# Fitting a helical minibinder to a RanBD1 domain

How do you grip a protein surface where oily side chains lie among charged ones? Aromatic and aliphatic groups offer something to pack against, but the lysines and arginines beside them need water or a polar partner. That was the problem posed by a site made mostly of strands on our target, a RanBD1 domain-containing protein from Oomycota.

The target sequence: SDSPDDDCVFDAEKAKVFEFKKDEKRWADKGLHPLKVLVNKDSKKARILVRNEIGKIVLNSSLYKGMSIKAHETKGKKTGVIVSLQVDGAMTQYLLKVNAAKVDEFTKALEKAAASS

The starting binder, 75 residues long: MTAEEEEVVRAFLRGQVEKHREAVESGEPVEEVLAKILRNLFEFADGDAEYFLEVARKFRPEIERALRRIRREAQ

In silico complex, binder last:
């Protein structure tokens, strides 16, 4: 378990993580990694957790009420979401791509977890 | 392919070229590195062969040129 104090409400073995670089005005590929949406059992606060293959944190950021979850499409099909997350004190856009079959589940998990945060 | 989709594909491919920069600088054959990048592109395309071929056809020359430039500059 990634944390015994959290419930995992969404799990993707492989998610493609892109970070928007404002100074370059383009996406930067942060790699392909496992992704989880976690909800703390006690506080009910939610976060997205992405770790690389050796366990290093790639993304660990809180969800919040009212956050925008925008669908990202490939060939007219949803393949991921674009979200704004606070990372190192700044709001940064992330594109999180998962298997198309899991995108609706992912979106609903994010909406539910963000609403209860 | 929309401009938004193309931008994401370009971001992925830039990342792939950078991931393999040191290998190319150290002498790994460009053809072998290109094959690795194309394999990862197929996974990026989620196994959609038609989409993979469309993207590969469009971007393979650019990827190859970038890898050969890295090789040249390291010599």
């Amino acid at each position: 378990s990634d944390s015994p104090d959290d419930d995992c409400v969404f799990d993707a073995e492989k998610a493609k993580v892109f970070e928007f670089k404002k100074d370059e005005k383009r996406w930067a590929d942060k790699g392909l990694h496992p992704l989880k949406v976690l909800v703390n059992k006690d506080s009910k606060k939610a976060r997205i957790l992405v770790r690389n293959e050796i366990g290093k944190i790639v993304l660990n950021s809180s969800l919040y009420k009212g956050m925008s979850i925008k669908a990202h499409e490939t060939k007219g099909k949803k393949t991921g979401v674009i979200v704004s997350l606070q990372v190192d004190g700044a709001m940064t856009q992330y594109l999180l791509k998962v298997n198309a079959a899991k995108v609706d589940e992912f979106t609903k998990a994010l909406e539910k977890a963000a609403a209860s945060s | 392919m929309t401009a938004e989709e193309e931008e994401v594909v370009r971001a992925f491919l830039r990342g792939q070229v950078e991931k393999h920069r040191e290998a190319v600088e150290s002498g790994e054959p460009v053809e072998e590195v290109l094959a690795k990048i194309l394999r990862n592109l197929f996974e990026f395309a989620d196994g959609d062969a038609e989409y993979f071929l469309e993207v590969a056809r469009k971007f393979r020359p650019e990827i190859e040129r970038a890898l050969r430039r890295i090789r040249r500059e390291a010599q």

Nothing you will meet here was measured; every structure and every effect on binding was predicted.

In the starting model, the binder's first helix laid V8, A11 and F12 against target F18, while F44 reached the same ring from helix 2. Around them, binder E43 and D48 paired with target lysines. A script chose the replacements, and each trial was built on the running best and compared with it.

## The aromatic patch and its charged rim

Trial 1 introduced E7R and R14M, and the predicted verdict for binding was impairment. Binder E7 had only grazed target R26 and W27. Binder R14 had packed on R26, despite their like charges, and hydrogen-bonded to the W27 backbone. Methionine cannot donate that bond, and R7 added positive charge near R26. Either may have hurt, but the variant had no reliable pose to inspect.

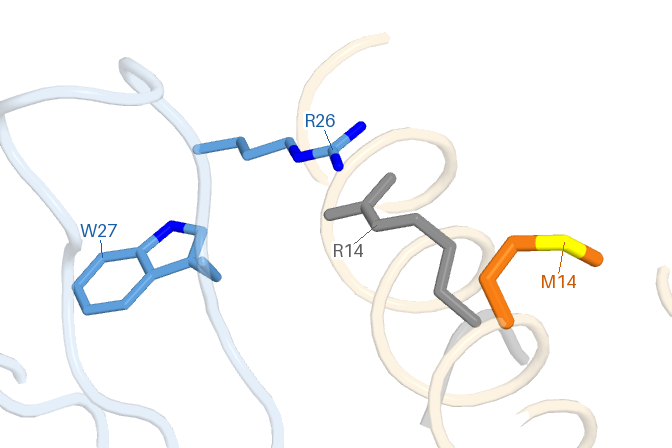
R14M near target R26 and W27, with the variant laid onto the earlier pose; in close-ups the old side chain is gray, the new one orange and target residues blue. Throughout, dashed lines are the polar contacts of just the one model drawn; only those that persist from model to model count as bonds in the text.

The trial 2 variant, with E43P, F44W and Y51F, was predicted to bind less avidly than the running best. Binder E43 had formed a salt bridge with target K14, F44 had rested on target K16, F18 and K97, and Y51 on target T74 and K75. No convincing complex emerged. Proline removes the charge and tends to disrupt helices, which made it a suspect, though the other replacements could have contributed.

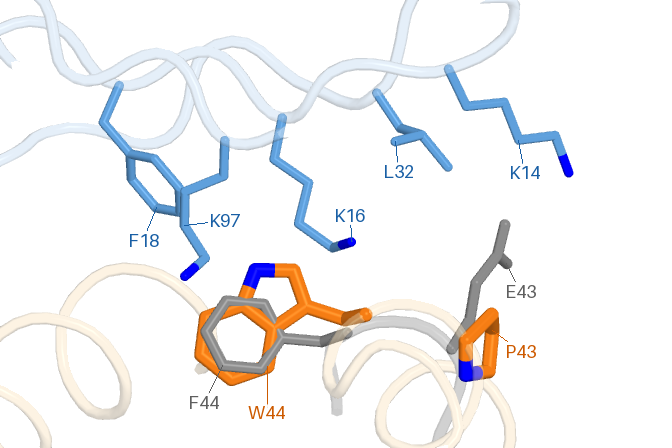
F44W and E43P overlaid on the earlier pose, near target K14, K16, F18 and K97.

In the model, trial 3's E5H and D48Y appeared to leave the binder worse at binding. Binder E5 had packed on target T74 and hydrogen-bonded to the backbone of target K75, whose charge paired with binder D48. Removing both acids plausibly weakened the hold on this loop, although the new placement was uncertain.

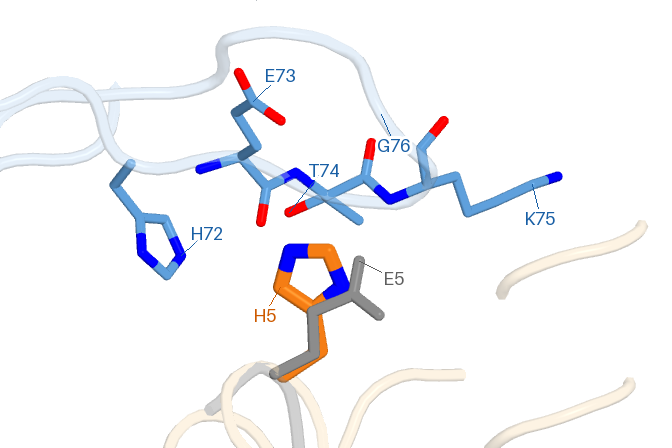
E5H overlaid on the earlier pose, near target H72, T74 and K75.

Trial 4, E43L with F44V, was classed as about neutral for predicted affinity. It gave up the acid that paired with target K14 and the ring that met target F18, so the old contacts did not explain the tie. Without a trustworthy pose, this was weak evidence that either was dispensable. The starting design remained the running best.

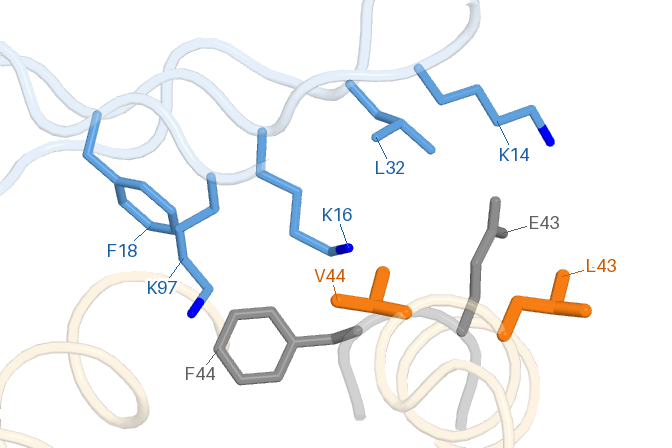
F44V and E43L overlaid on the earlier pose, near target K14, K16, F18 and K97.

## Helix 1 and the loop after helix 2

Trial 5 brought V8F and A45L, a pair predicted to come out far ahead of the running best. Binder V8 had touched target F18 and L95; F8 now packed against target W27, H72, I82 and L95. Position 45 went from no steady contact to brushing target T74. The larger ring probably filled this largely hydrophobic patch better, though V8F was never tried alone.

Notice that the pose shifted, too. Binder E4 let go of target H72, and E5 lost its packing on target T74 and its bond to K75. In exchange, binder A11 made a backbone-to-backbone hydrogen bond with target W27, R14 bonded to the backbone of target K25, and Q16 to target D29. Both replacements were carried forward.

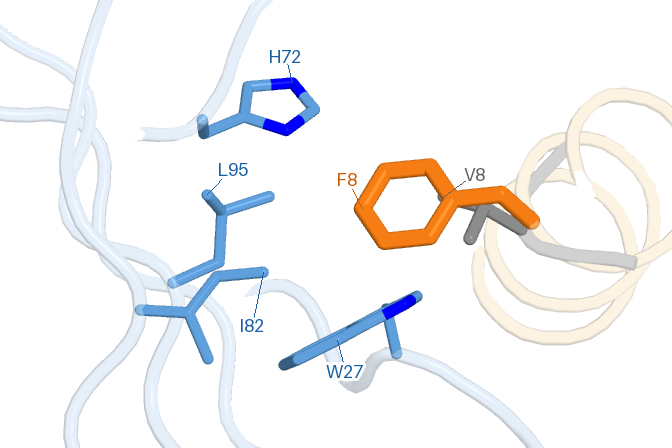
V8F among target W27, H72, I82 and L95, with the old binder laid onto the new pose.

When the binder took on F8M and D46G in trial 6, the predicted result was a large loss of binding. Binder D46, in the loop, had packed on target T79, hydrogen-bonded to T74 and T79, and formed a salt bridge with K97. The variant docked differently, with M8 on target I54 and the G46 backbone bonded to that of target L32. Losing ring and carboxylate together apparently left too little to hold the earlier arrangement.

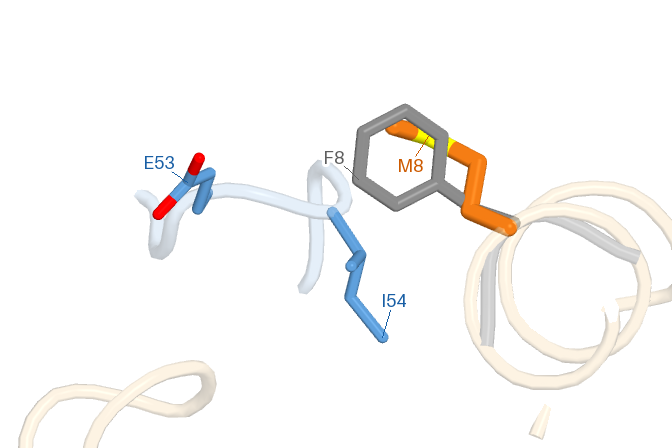
F8M near target E53 and I54, with the old binder laid onto the new pose.

For trial 7, with A35R, L45G and D46G, the computed verdict was impairment. Binder position 35 made no steady contact before or after, and 45 still only skimmed target T74. G46 traded the aspartate's polar network for a backbone bond to target K77, while binder F44 lost its packing on target F18. Adjacent glycines may also have loosened the end of helix 2.

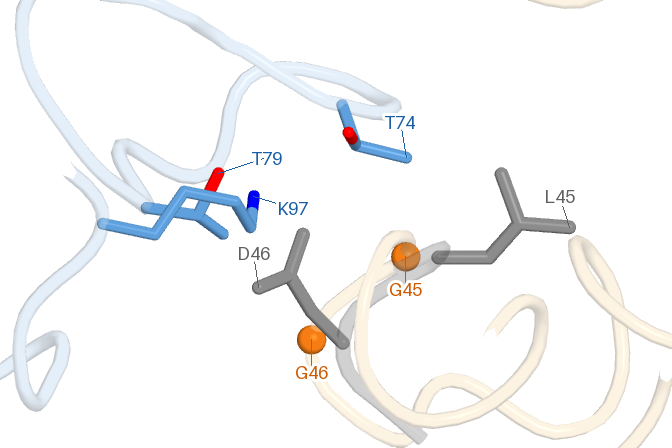
D46G and L45G near target T74, T79 and K97.

Trial 8's variant, F44Y with Y51E, was expected to bind far less avidly than the running best. Binder F44 had nestled against target F18, L95 and K97, with its backbone bonded to K97, and Y51 had covered target T74 and K75. A hydroxyl might have been hard to accommodate at 44, and glutamate offered less packing surface at 51. The model settled on no pose that could distinguish these explanations.

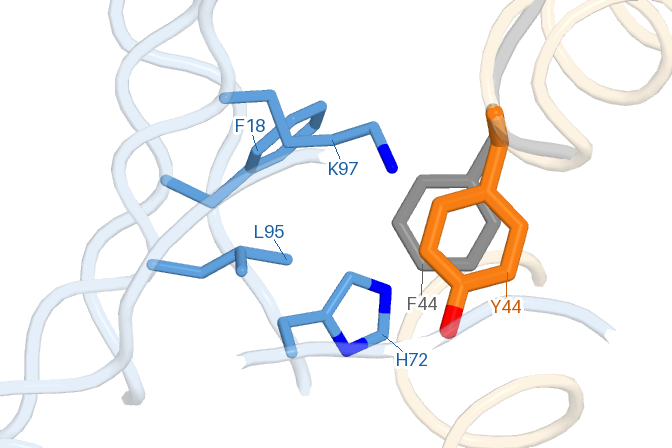
F44Y overlaid on the earlier pose, near target F18, H72, L95 and K97.

In trial 9, E5M and A11K appeared to leave the modelled binder far worse at binding. Binder E5 had scarcely reached target K75, but A11 had sat against target W27, backbone bonded to backbone. Such a close approach probably left little room for lysine, which would also bring positive charge near target R26. That remained an inference, since the variant could not be placed reliably.

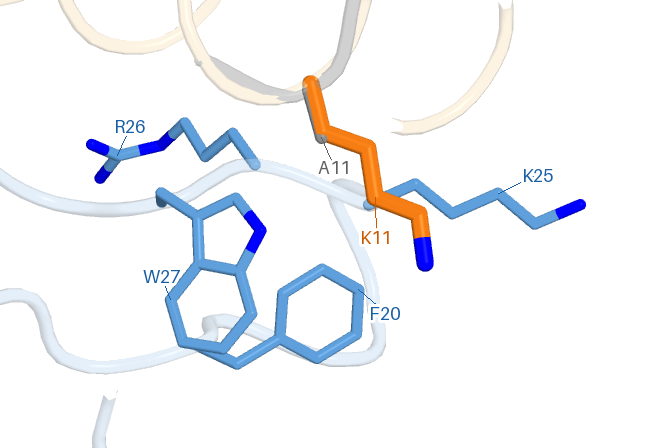
A11K overlaid on the earlier pose, near target F20, K25, R26 and W27.

The prediction classed trial 10, F8L with K19Q, as affinity-reducing. Binder L8 still met target W27 and H72 but no longer reached I82 or L95, suggesting that greasiness without the ring's reach was insufficient. Meanwhile, binder K19's packing and salt bridge with target D29 dwindled to a faint touch from neutral Q19, and binder Q16 lost its bond to D29.

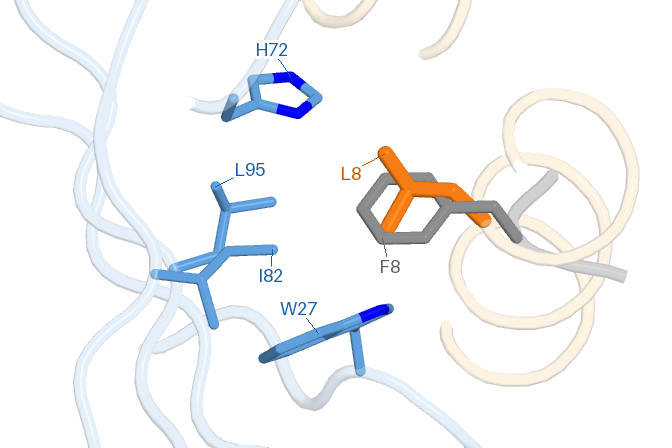
F8L among target W27, H72, I82 and L95.

Trial 11 combined A11W, K19H and D46H, and was predicted to finish far behind the running best. It put a bulky ring where the binder's alanine had met target W27, and placed mostly neutral histidines where salt bridges had reached target D29 and K97. Crowding and lost charge pairing were both plausible, but no dependable structure resulted.

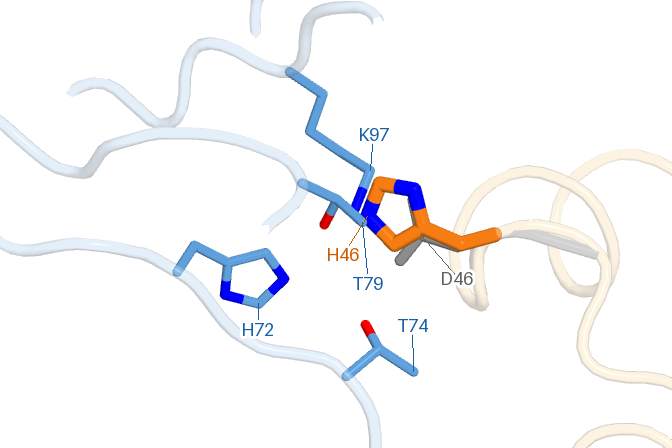
D46H overlaid on the earlier pose, near target H72, T74, T79 and K97.

With F8L and D46G in trial 12, the computed result was a large loss of binding. The binder surrendered its ring beside target W27 and its acid beside target K97, and its position became uncertain. Each replacement had appeared in other company with a milder setback, hinting that these contacts backed each other up. Trial 5's design remained the running best.

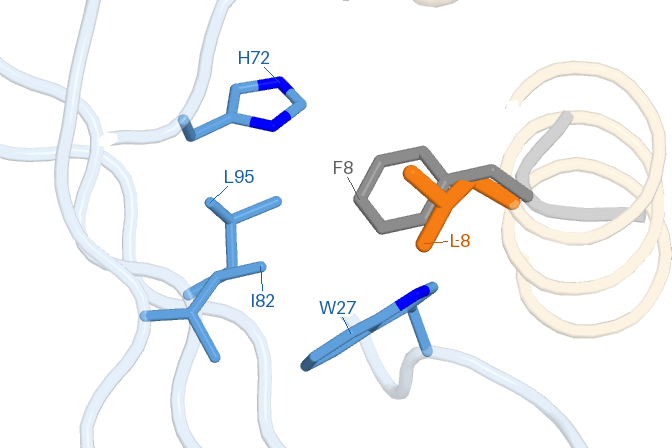
F8L overlaid on the earlier pose, among target W27, H72, I82 and L95.

## Along helices 1 and 2

Trial 13 introduced V9I and H20Y, and the predicted verdict was improvement. Neither helix 1 position touched the target steadily, before or after, so contacts did not explain the gain. The larger side chains may have helped the binder's own packing. Both were kept.

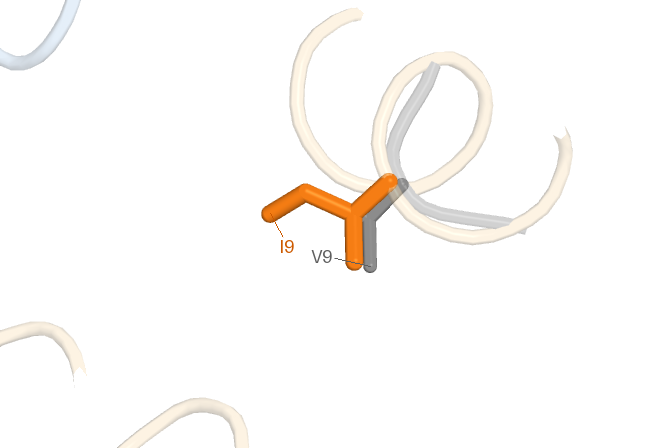
V9I, with no target residue close enough to be drawn.

The trial 14 variant, carrying F12H, R14E and F44I, was predicted to bind far less avidly than the running best. The pose moved, and binder positions 12 and 44 left target F18 for W27, although I44 kept the backbone bond to target K97. Binder E14 lost arginine's hold on target K25 and R26, even though its charge might have seemed a better match. Binder A11's bond to target W27 also went, as did the packing of binder E18 on target R26 and K19 on target D29. Smaller side chains at 12 and 44 may have failed to hold the helices in register.

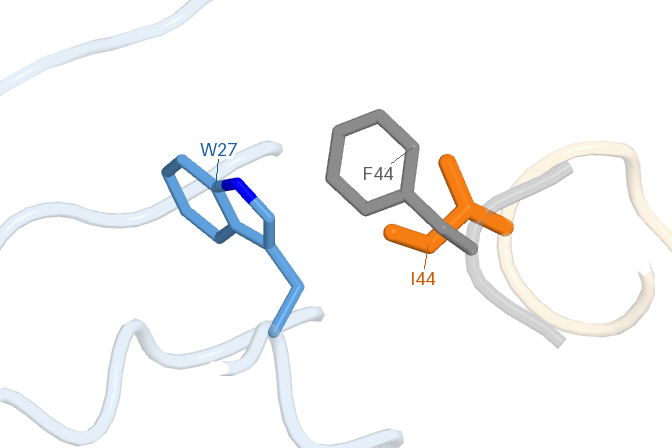
F44I beside target W27, with the old binder laid onto the new pose.

In the model, trial 15's E5D, F12Y and N40D appeared to leave the binder better at binding. Binder position 5 had no steady contact either way, and Y12 packed on target F18 as F12 had. Binder position 40, previously clear of the target, now brought a like charge near target D29. Binder R14 lost its packing on target K25, and Q16 its bond to D29. These contacts offered no explanation for the gain, but all three replacements were carried forward.

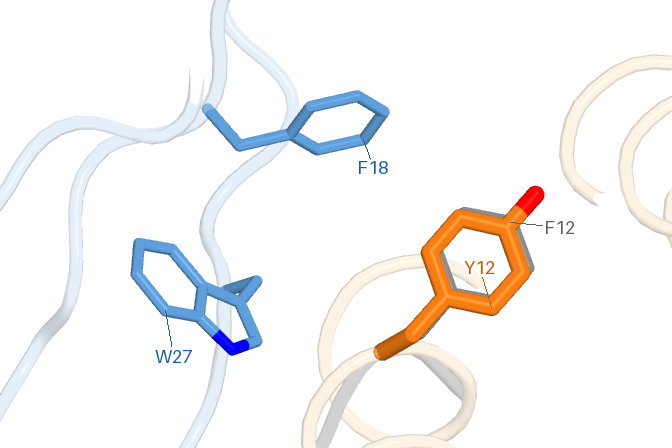
F12Y beside target F18 and W27.

Trial 16, F8L with Y12F, was classed as reducing predicted affinity. Again, binder L8 kept target W27 and H72 but lost I82 and L95. Binder F12 stayed on target F18, and A11 gained packing on target R26 and W27. The leucine's shorter reach seemed the likelier cause, though the missing hydroxyl could also have mattered.

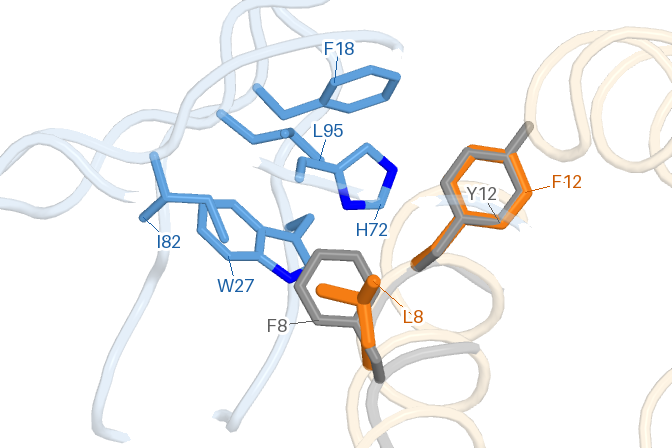
F8L and Y12F near target F18, W27, H72, I82 and L95.

## The whole interface

The overall best came from trial 15 and carried E5D, V8F, V9I, F12Y, H20Y, N40D and A45L. It was predicted to bind far better than the start, with a confidently modelled interface.

Its sequence: MTAEDEEFIRAYLRGQVEKYREAVESGEPVEEVLAKILRDLFEFLDGDAEYFLEVARKFRPEIERALRRIRREAQ

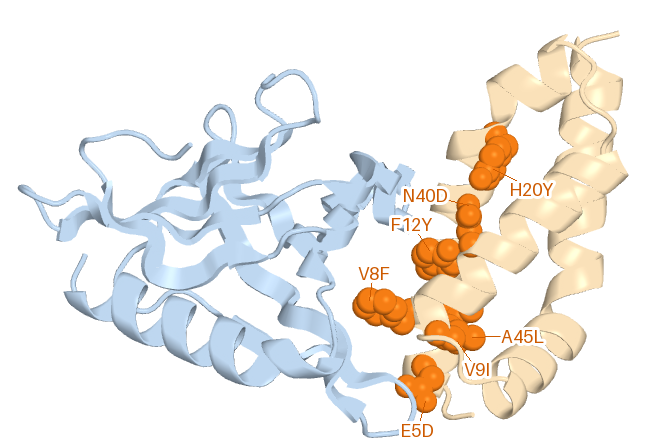
The final complex, with the target pale blue, the binder pale orange and side chains that differ from the start as orange spheres.

So what did this target want? Because replacements always came in groups, the lessons rested on patterns. The predictions favored an aromatic core: phenylalanine at binder position 8 spanning target W27, H72, I82 and L95, tyrosine or phenylalanine at 12 on target F18, and phenylalanine at 44 against target F18, L95 and K97. Beside these, they favored a small alanine at 11, allowing its backbone to meet that of target W27.

Around the rim, the favored binder residues were R14 bonding to the backbone of target K25, K19 pairing with target D29, D46 pairing with target K97, and Y51 covering target T74 and K75. Binder E43 paired with target K16 in the final model, though its importance was less clear.

The predictions argued against leucine or methionine at binder position 8, bulk at 11, and giving up the charges at 14, 19 and 46. Above all, they favored keeping the ring at 8 and the acid at 46 together.